# Designing a minibinder against the kinase At1g61500

The target is the G-type lectin S-receptor-like serine/threonine-protein kinase At1g61500 from fabids, and the sequence used may represent just one domain. Its binding site consists mainly of helices and neighbouring loops, with hydrophobic side chains lying among charged ones.

Target sequence: MMCVNGLKSATTATNNELIWTSTNLKRGDDQPELHFFELDSVLIATNKFSITNKLGQGGFGHVYKGQLHGKEVAVKRLSSSSSQDDEEFRNEMILISKLQHRNLLKLVGCCIEIEEKLLIYEFMLNKSLDTFIFDDRRREELDWVIRFNIIDGIARGLVYLHRDSSLRVIHRDLKASNILLDEKMTPKIF

Starting binder, 66 residues: DILEKFLEIIKLLYPPSDDPDRPITRSHLQRLYDYLENRAERYPDDDGDFYEAINEFRRFLASISY

Predicted structure:
């Protein structure tokens, strides 16, 4: 859930305020693992956003499966044409990429072009929580232990975003379709 | 807002009128409840909405027959 897809990012603050907070709290030997991909690479990776690669859509854009550097990724194509400065967006994405928690979906990279802003996430093999809850047969795969672990994991991710991260990010679009599940049924807030 | 949405997810996972042949154990719900309260107590200044979410969860817990 990045700044367009539901995170009310630190974008409610000025770039100076955001940069200052991150510099003071998160300075260390961490390297941002956010990669800035060229558009041509992402076009190849998603077969030019072919519908056969489409994973879904939301109010802030469409999501496509792709393969970059031999790894499966999910590419979110942002639908807003923004007056936001590219440097401002880039700085925002660098700060958001420092949000690292077991219960958050990892932003791996982005692509910033005049006509395209793309967010690139790790790919989750299992589906979102809503596909389990709203299918009578799949709902039975959610035993009590799994349900408790999902609730606990979401709670841990929310506390991290709200309280424990240096950025104090507020997630605005929490719903079952934005909770992804990994192969061990660990929840990842997207 | 965010805590209300979290509570909606909890309600989806623990609907108040579960199938009577699939009991939800009170101890599981109580542990989840205690977890949320512990987080609220640990972060009292910023957790007003989180504490309200705990109170809604308490009402949900009370609505479940055991």
């Amino acid at each position: 859930m990045m700044c367009v897809n539901g995170l009310k990012s630190a974008t409610t603050a000025t770039n100076n305020e955001l940069i200052w907070t991150s510099t003071n709290l998160k300075r260390g030997d961490d390297q941002p693992e956010l990669h800035f991909f060229e558009l041509d690479s992402v076009l190849i990776a998603t077969n030019k956003f072919s519908i056969t690669n489409k994973l879904g859509q939301g109010g802030f854009g469409h999501v496509y499966k792709g393969q970059l550097h031999g790894k499966e990724v999910a590419v979110k194509r942002l639908s807003s044409s923004s007056s936001q400065d590219d440097e401002e967006f880039r700085n925002e994405m660098i700060l958001i990429s420092k949000l690292q928690h077991r219960n958050l979906l990892k932003l791996v990279g982005c692509c910033i072009e005049i006509e395209e802003k793309l967010l690139i996430y790790e790919f989750m093999l299992n589906k979102s929580l809503d596909t389990f809850i709203f299918d009578d047969r799949r709902r039975e795969e959610l035993d009590w232990v799994i349900r408790f672990n999902i609730i606990d994991g979401i709670a841990r991710g929310l506390v991290y975003l709200h309280r424990d991260s240096s950025l104090r990010v507020i997630h605005r679009d929490l719903k079952a379709s934005n909770i992804l599940l990994d192969e061990k049924m660990t929840p990842k807030i997207f | 807002d965010i805590l209300e949405k979290f509570l909606e997810i909890i309600k989806l996972l623990y609907p108040p009128s579960d199938d009577p042949d699939r009991p939800i154990t009170r101890s599981h719900l109580q542990r989840l409840y205690d977890y949320l309260e512990n987080r609220a107590e640990r972060y009292p200044d910023d957790d007003g909405d989180f504490y309200e979410a705990i109170n809604e969860f308490r009402r949900f817990l009370a609505s479940i027959s055991y």

All structures and binding effects here come from computation, not measurement. Each variant is made from, and compared with, the best design so far, called the incumbent.

## 1. K5Q and Y14A

With K5Q and Y14A, the modelled interface improves. In binder helix 1, Q5 keeps the lysine's contact with target L174 and adds a hydrogen bond to its backbone. In the following loop, Y14 lies against target W144, R147 and I151, whereas the small A14 reaches only W144.

The binder also shifts position. The new hydrogen bond or the reduced bulk may help it settle, but the two effects cannot be separated. Both changes carry forward.

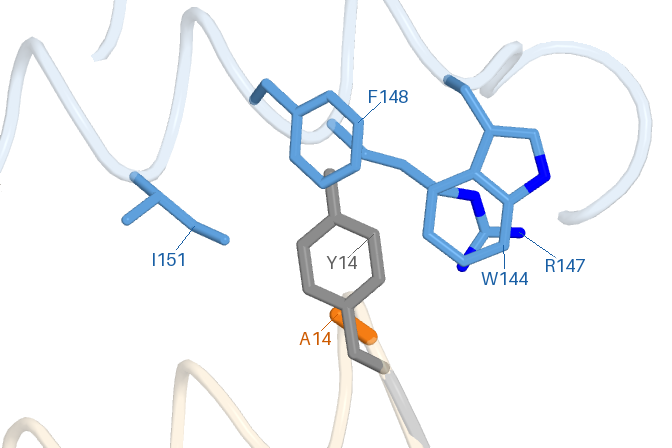
Y14A beside target W144, R147, F148 and I151, with the old side chain gray, the new one orange and target residues blue. Dashes in these pictures mark polar contacts in a single prediction; the discussion ignores those that don't recur across predictions.

## 2. L13F

The modelled interface deteriorates with L13F. In helix 1, L13 nestles among target L129, I133, R147, I150 and I151, and forms a backbone hydrogen bond to R147. With phenylalanine, the binder cannot be placed reliably. Both side chains are hydrophobic, so the rigid ring is probably the wrong size or shape for this pocket. L13 stays.

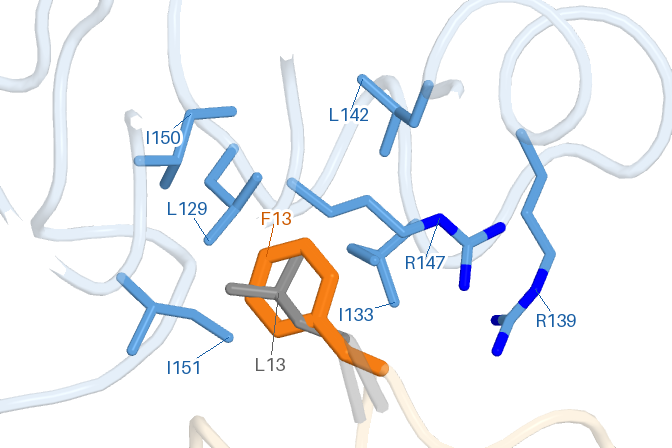
L13F among target L129, I133, R147, I150 and I151.

## 3. F6T and I10L

F6T and I10L together make the modelled interface deteriorate sharply. In the incumbent's first helix, F6 covers target I151, I154, A155 and L158, while I10 meets I151. The variant has no dependable binding arrangement. A small, polar threonine probably covers this hydrophobic patch poorly, although the altered branching at position 10 may contribute. Neither change is kept.

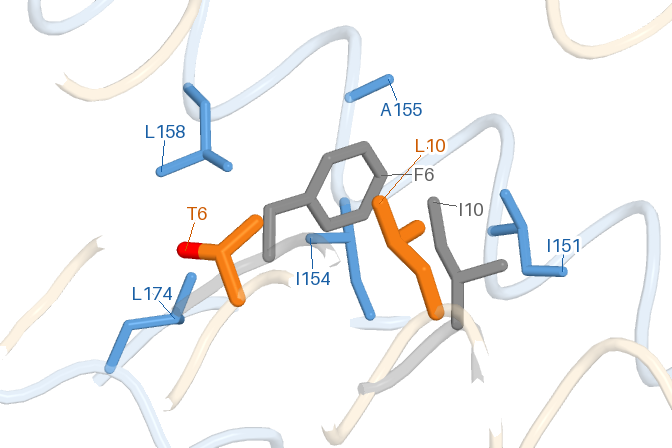
F6T and I10L with target I151, I154, A155, L158 and L174.

## 4. L12M and L13I

When L12M is paired with L13I, the modelled interface deteriorates. Binder L12 rests against target I133 and F134, next to the pocket holding L13. The variant's placement is too uncertain to assign new contacts. Isoleucine branches closer to the backbone than leucine and may fit the pocket less well, but the methionine could also be responsible. Both leucines remain.

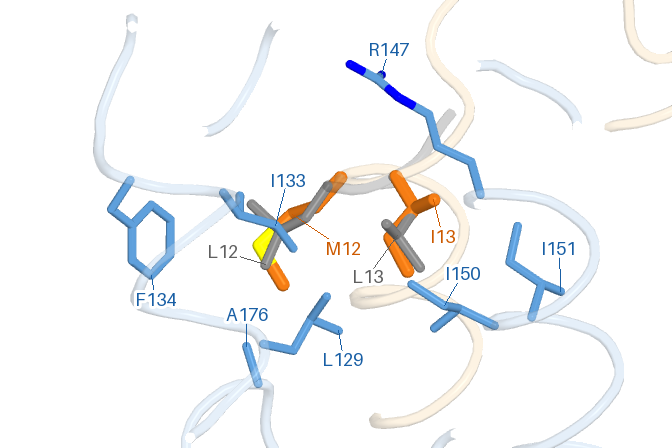
L13I and L12M near target L129, I133, F134, R147, I150 and I151.

## 5. T25M, R26K and Y43I

The combination of T25M, R26K and Y43I improves the modelled interface. In helix 2, T25 has no lasting target contact, but the longer M25 reaches target W144, whose broad ring suits a flexible, nonpolar partner. Position 26 makes no steady contact before or after. In a binder loop, Y43 only grazes target H162, whereas I43 lies against R163.

The binder shifts, bringing its P15 against target W144 and losing a salt bridge between its R58 and target D152. Better coverage of W144 is a plausible explanation, though no change is tested alone. All three carry forward.

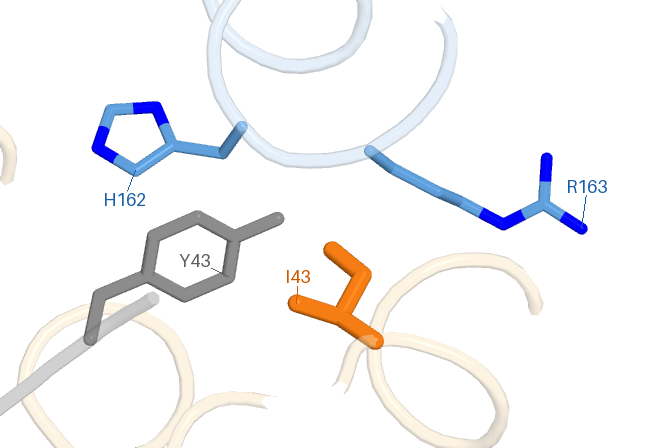
Y43I beside target H162 and R163, with the old binder laid onto the new pose.

## 6. I9F, L13K and Y35E

With I9F, L13K and Y35E, the modelled interface deteriorates severely. In the incumbent, I9 contacts target L174 and K175, L13 fills its pocket, and Y35 in helix 2 leans on target R156. No trustworthy placement emerges for the variant. Burying a charged lysine in a largely hydrophobic pocket is a likely cost, while a bulkier residue at 9 and the lost ring at 35 may add to it. The incumbent stands.

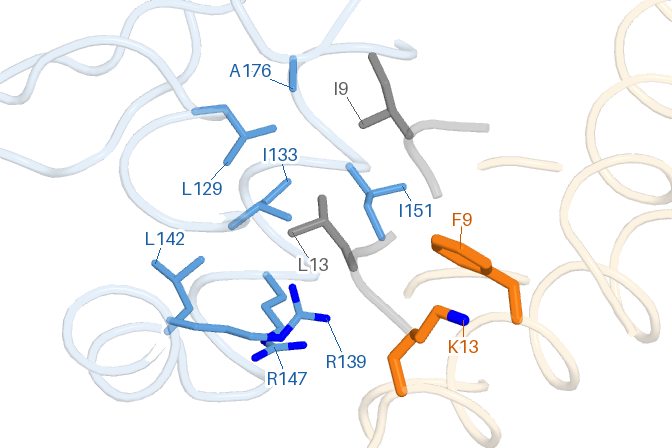
L13K and I9F near target L129, I133, R147, I151 and A176, with the variant laid onto the earlier design's pose.

## 7. L12A and L32D

A large deterioration of the modelled interface follows L12A and L32D. The incumbent's L12 touches target I133 and F134, and its L32, in helix 2, meets F148, D152 and A155. How the variant would sit is unresolved. Alanine offers less hydrophobic surface, and aspartate would put a negative charge near both an aromatic ring and the acidic D152. Either could hurt, and both are dropped.

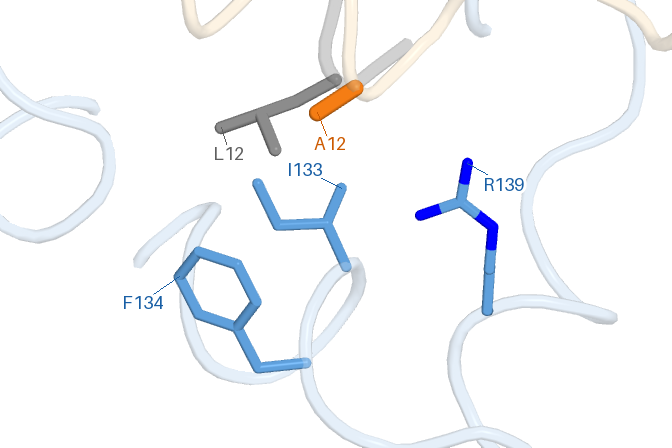
L12A beside target I133, F134 and R139.

## 8. L12F

L12F leaves the modelled interface essentially unchanged. Leucine contacts target I133 and F134 and makes a backbone hydrogen bond to R139, while phenylalanine retains only I133. Elsewhere, binder A14 gains a backbone hydrogen bond to target R147, so gains may offset losses. Position 12 seems to accept a ring more readily than position 13, but without a clear benefit L12 stays.

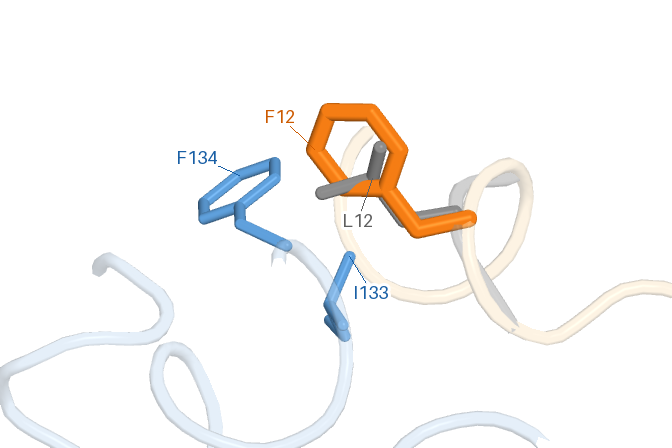
L12F against target I133 and F134.

## 9. L32V

On its own, L32V improves the modelled interface. Leucine touches target F148, D152 and A155, whereas the shorter valine sits against F148 and I151. Binder Y35 also gains contact with target A155. The smaller side chain may let helix 2 seat more comfortably while keeping this spot hydrophobic, which the earlier aspartate would not do. V32 joins the incumbent.

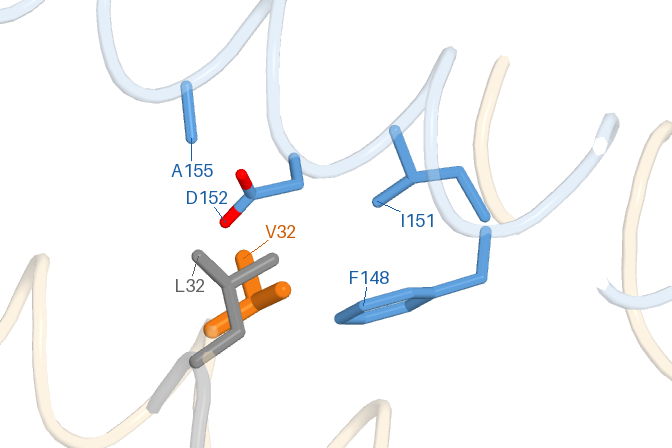
L32V among target F148, I151, D152 and A155.

## 10. P15R and L36I

The modelled interface improves with P15R and L36I. In the loop after helix 1, P15 contacts target W144, and R15 extends along both W144 and R147. Its long side chain may provide enough packing to outweigh the repulsion expected from R147. In helix 2, position 36 touches target A155 before and after, although a subtler gain in fit there remains possible. Both changes are retained.

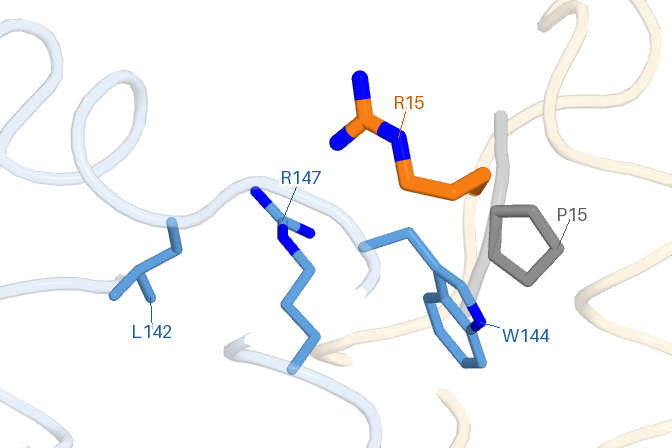
P15R beside target L142, W144 and R147.

## 11. Q5T and Y35N

Under Q5T and Y35N, the modelled interface deteriorates. T5 still touches target L174 but loses the hydrogen bond to its backbone, probably for lack of reach. Y35 spans target A155, R156 and V159, while the smaller N35 merely brushes R156. Binder I9 also loses contact with target L174 and K175. Both helices give up interactions, so either change could be at fault, and neither is kept.

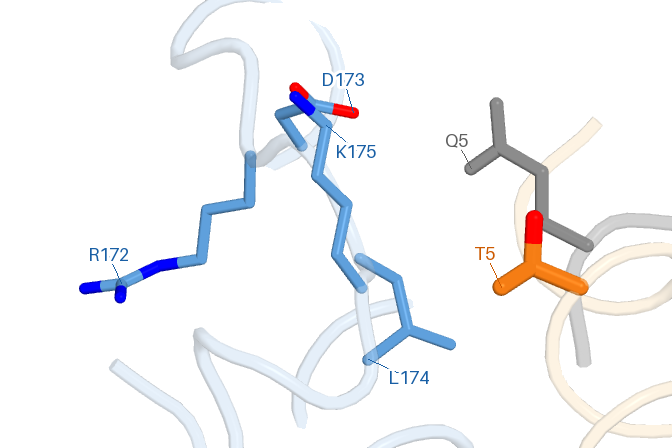
Q5T alongside target R172, D173, L174 and K175.

## 12. I24V

After I24V, the modelled interface holds about level. Both isoleucine and valine at this helix 2 position make only glancing contact with target W144. Trimming such a peripheral side chain apparently matters little, and I24 remains.

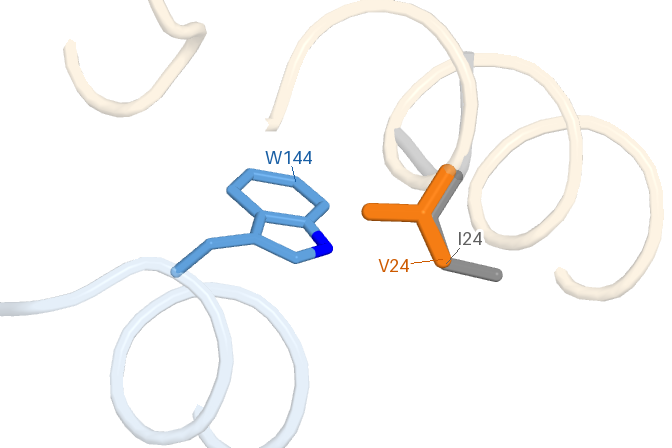
I24V near target W144.

## 13. L13Q and R31M

L13Q with R31M causes the modelled interface to deteriorate greatly. L13 occupies its hydrophobic pocket, while R31 in helix 2 only skims target F148. The variant cannot be positioned with confidence. Glutamine's amide would probably lack hydrogen-bond partners in the pocket, making it the likelier cause, though R31M is not tested separately. Both are discarded.

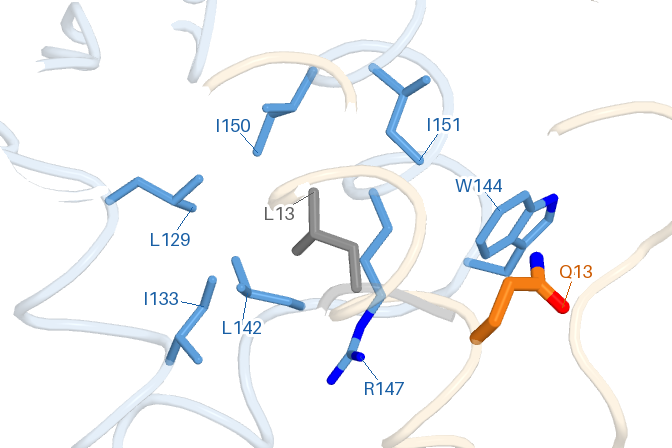
L13Q among target L129, I133, R147, I150 and I151, with the variant laid onto the earlier design's pose.

## 14. I10Y and D21F

With I10Y and D21F, the modelled interface deteriorates steeply. The incumbent's I10 meets target I151, and D21 in helix 2 touches target W144. The variant yields no reliable contacts to explain the result. Tyrosine may crowd the space beside I151, or phenylalanine may disturb the arrangement around W144. Neither carries forward.

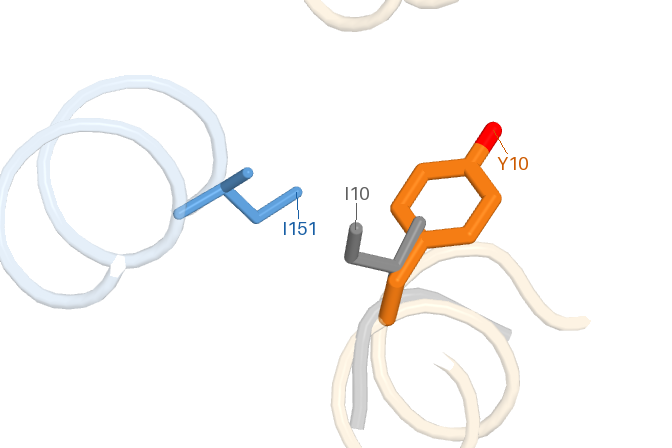
I10Y next to target I151.

## 15. Q5V and P44I

Combining Q5V and P44I makes the modelled interface deteriorate substantially. V5 keeps contact with target L174, but its side chain cannot form glutamine's hydrogen bond. Binder loop residue P44 grazes target H162, whereas I44 has no persistent contact.

The binder shifts, separating its F6, I9 and L13 from target I151, L174 and R147, respectively. The lost hydrogen bond echoes Q5T, although removing proline may also loosen the loop. The incumbent is retained.

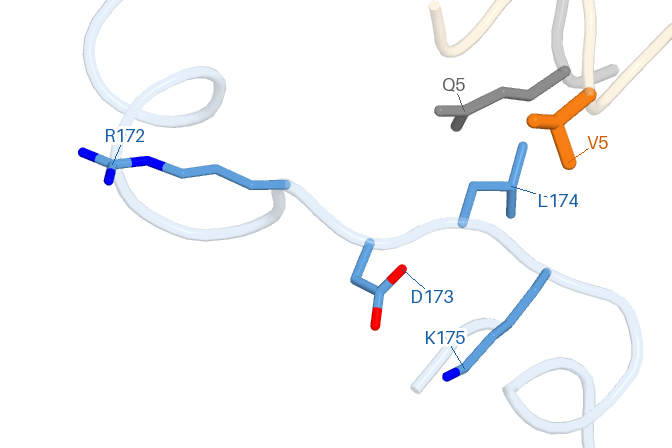
Q5V alongside target R172, D173, L174 and K175.

## The resulting design

The best design overall carries K5Q, Y14A, P15R, T25M, R26K, L32V, L36I and Y43I. Its modelled interface is far better than the starting one and is predicted with confidence.

Final binder: DILEQFLEIIKLLARPSDDPDRPIMKSHLQRVYDYIENRAERIPDDDGDFYEAINEFRRFLASISY

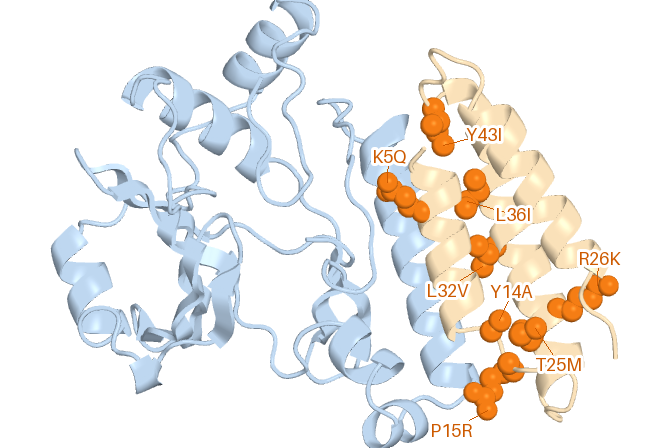
The whole final complex, with the target pale blue, the binder pale orange and side chains that differ from the start as orange spheres.

## What this target wants from a binder

The predictions favor a closely fitted hydrophobic face on helix 1. Leucine at 13 suits the pocket lined by target L129, I133, I150 and I151, while F6 and I10 cover the patch around target I151. I2 and I9 meet the target loop at L174, where glutamine at 5 adds a hydrogen bond to the backbone. Position 12 accepts leucine or phenylalanine.

On helix 2, they favor compact, nonpolar valine at 32, the only improvement traced to a single change. Combined changes also lend support to tyrosine at 35 and to long side chains at 15 and 25 against target W144.

The predictions argue against a ring at position 13. With less certainty, because these changes come in groups, they also disfavor isoleucine or polar residues at 13, a small polar residue at 6, extra bulk at 10, acids at 32 or 35, and side chains at 5 that cannot hydrogen-bond to the target backbone.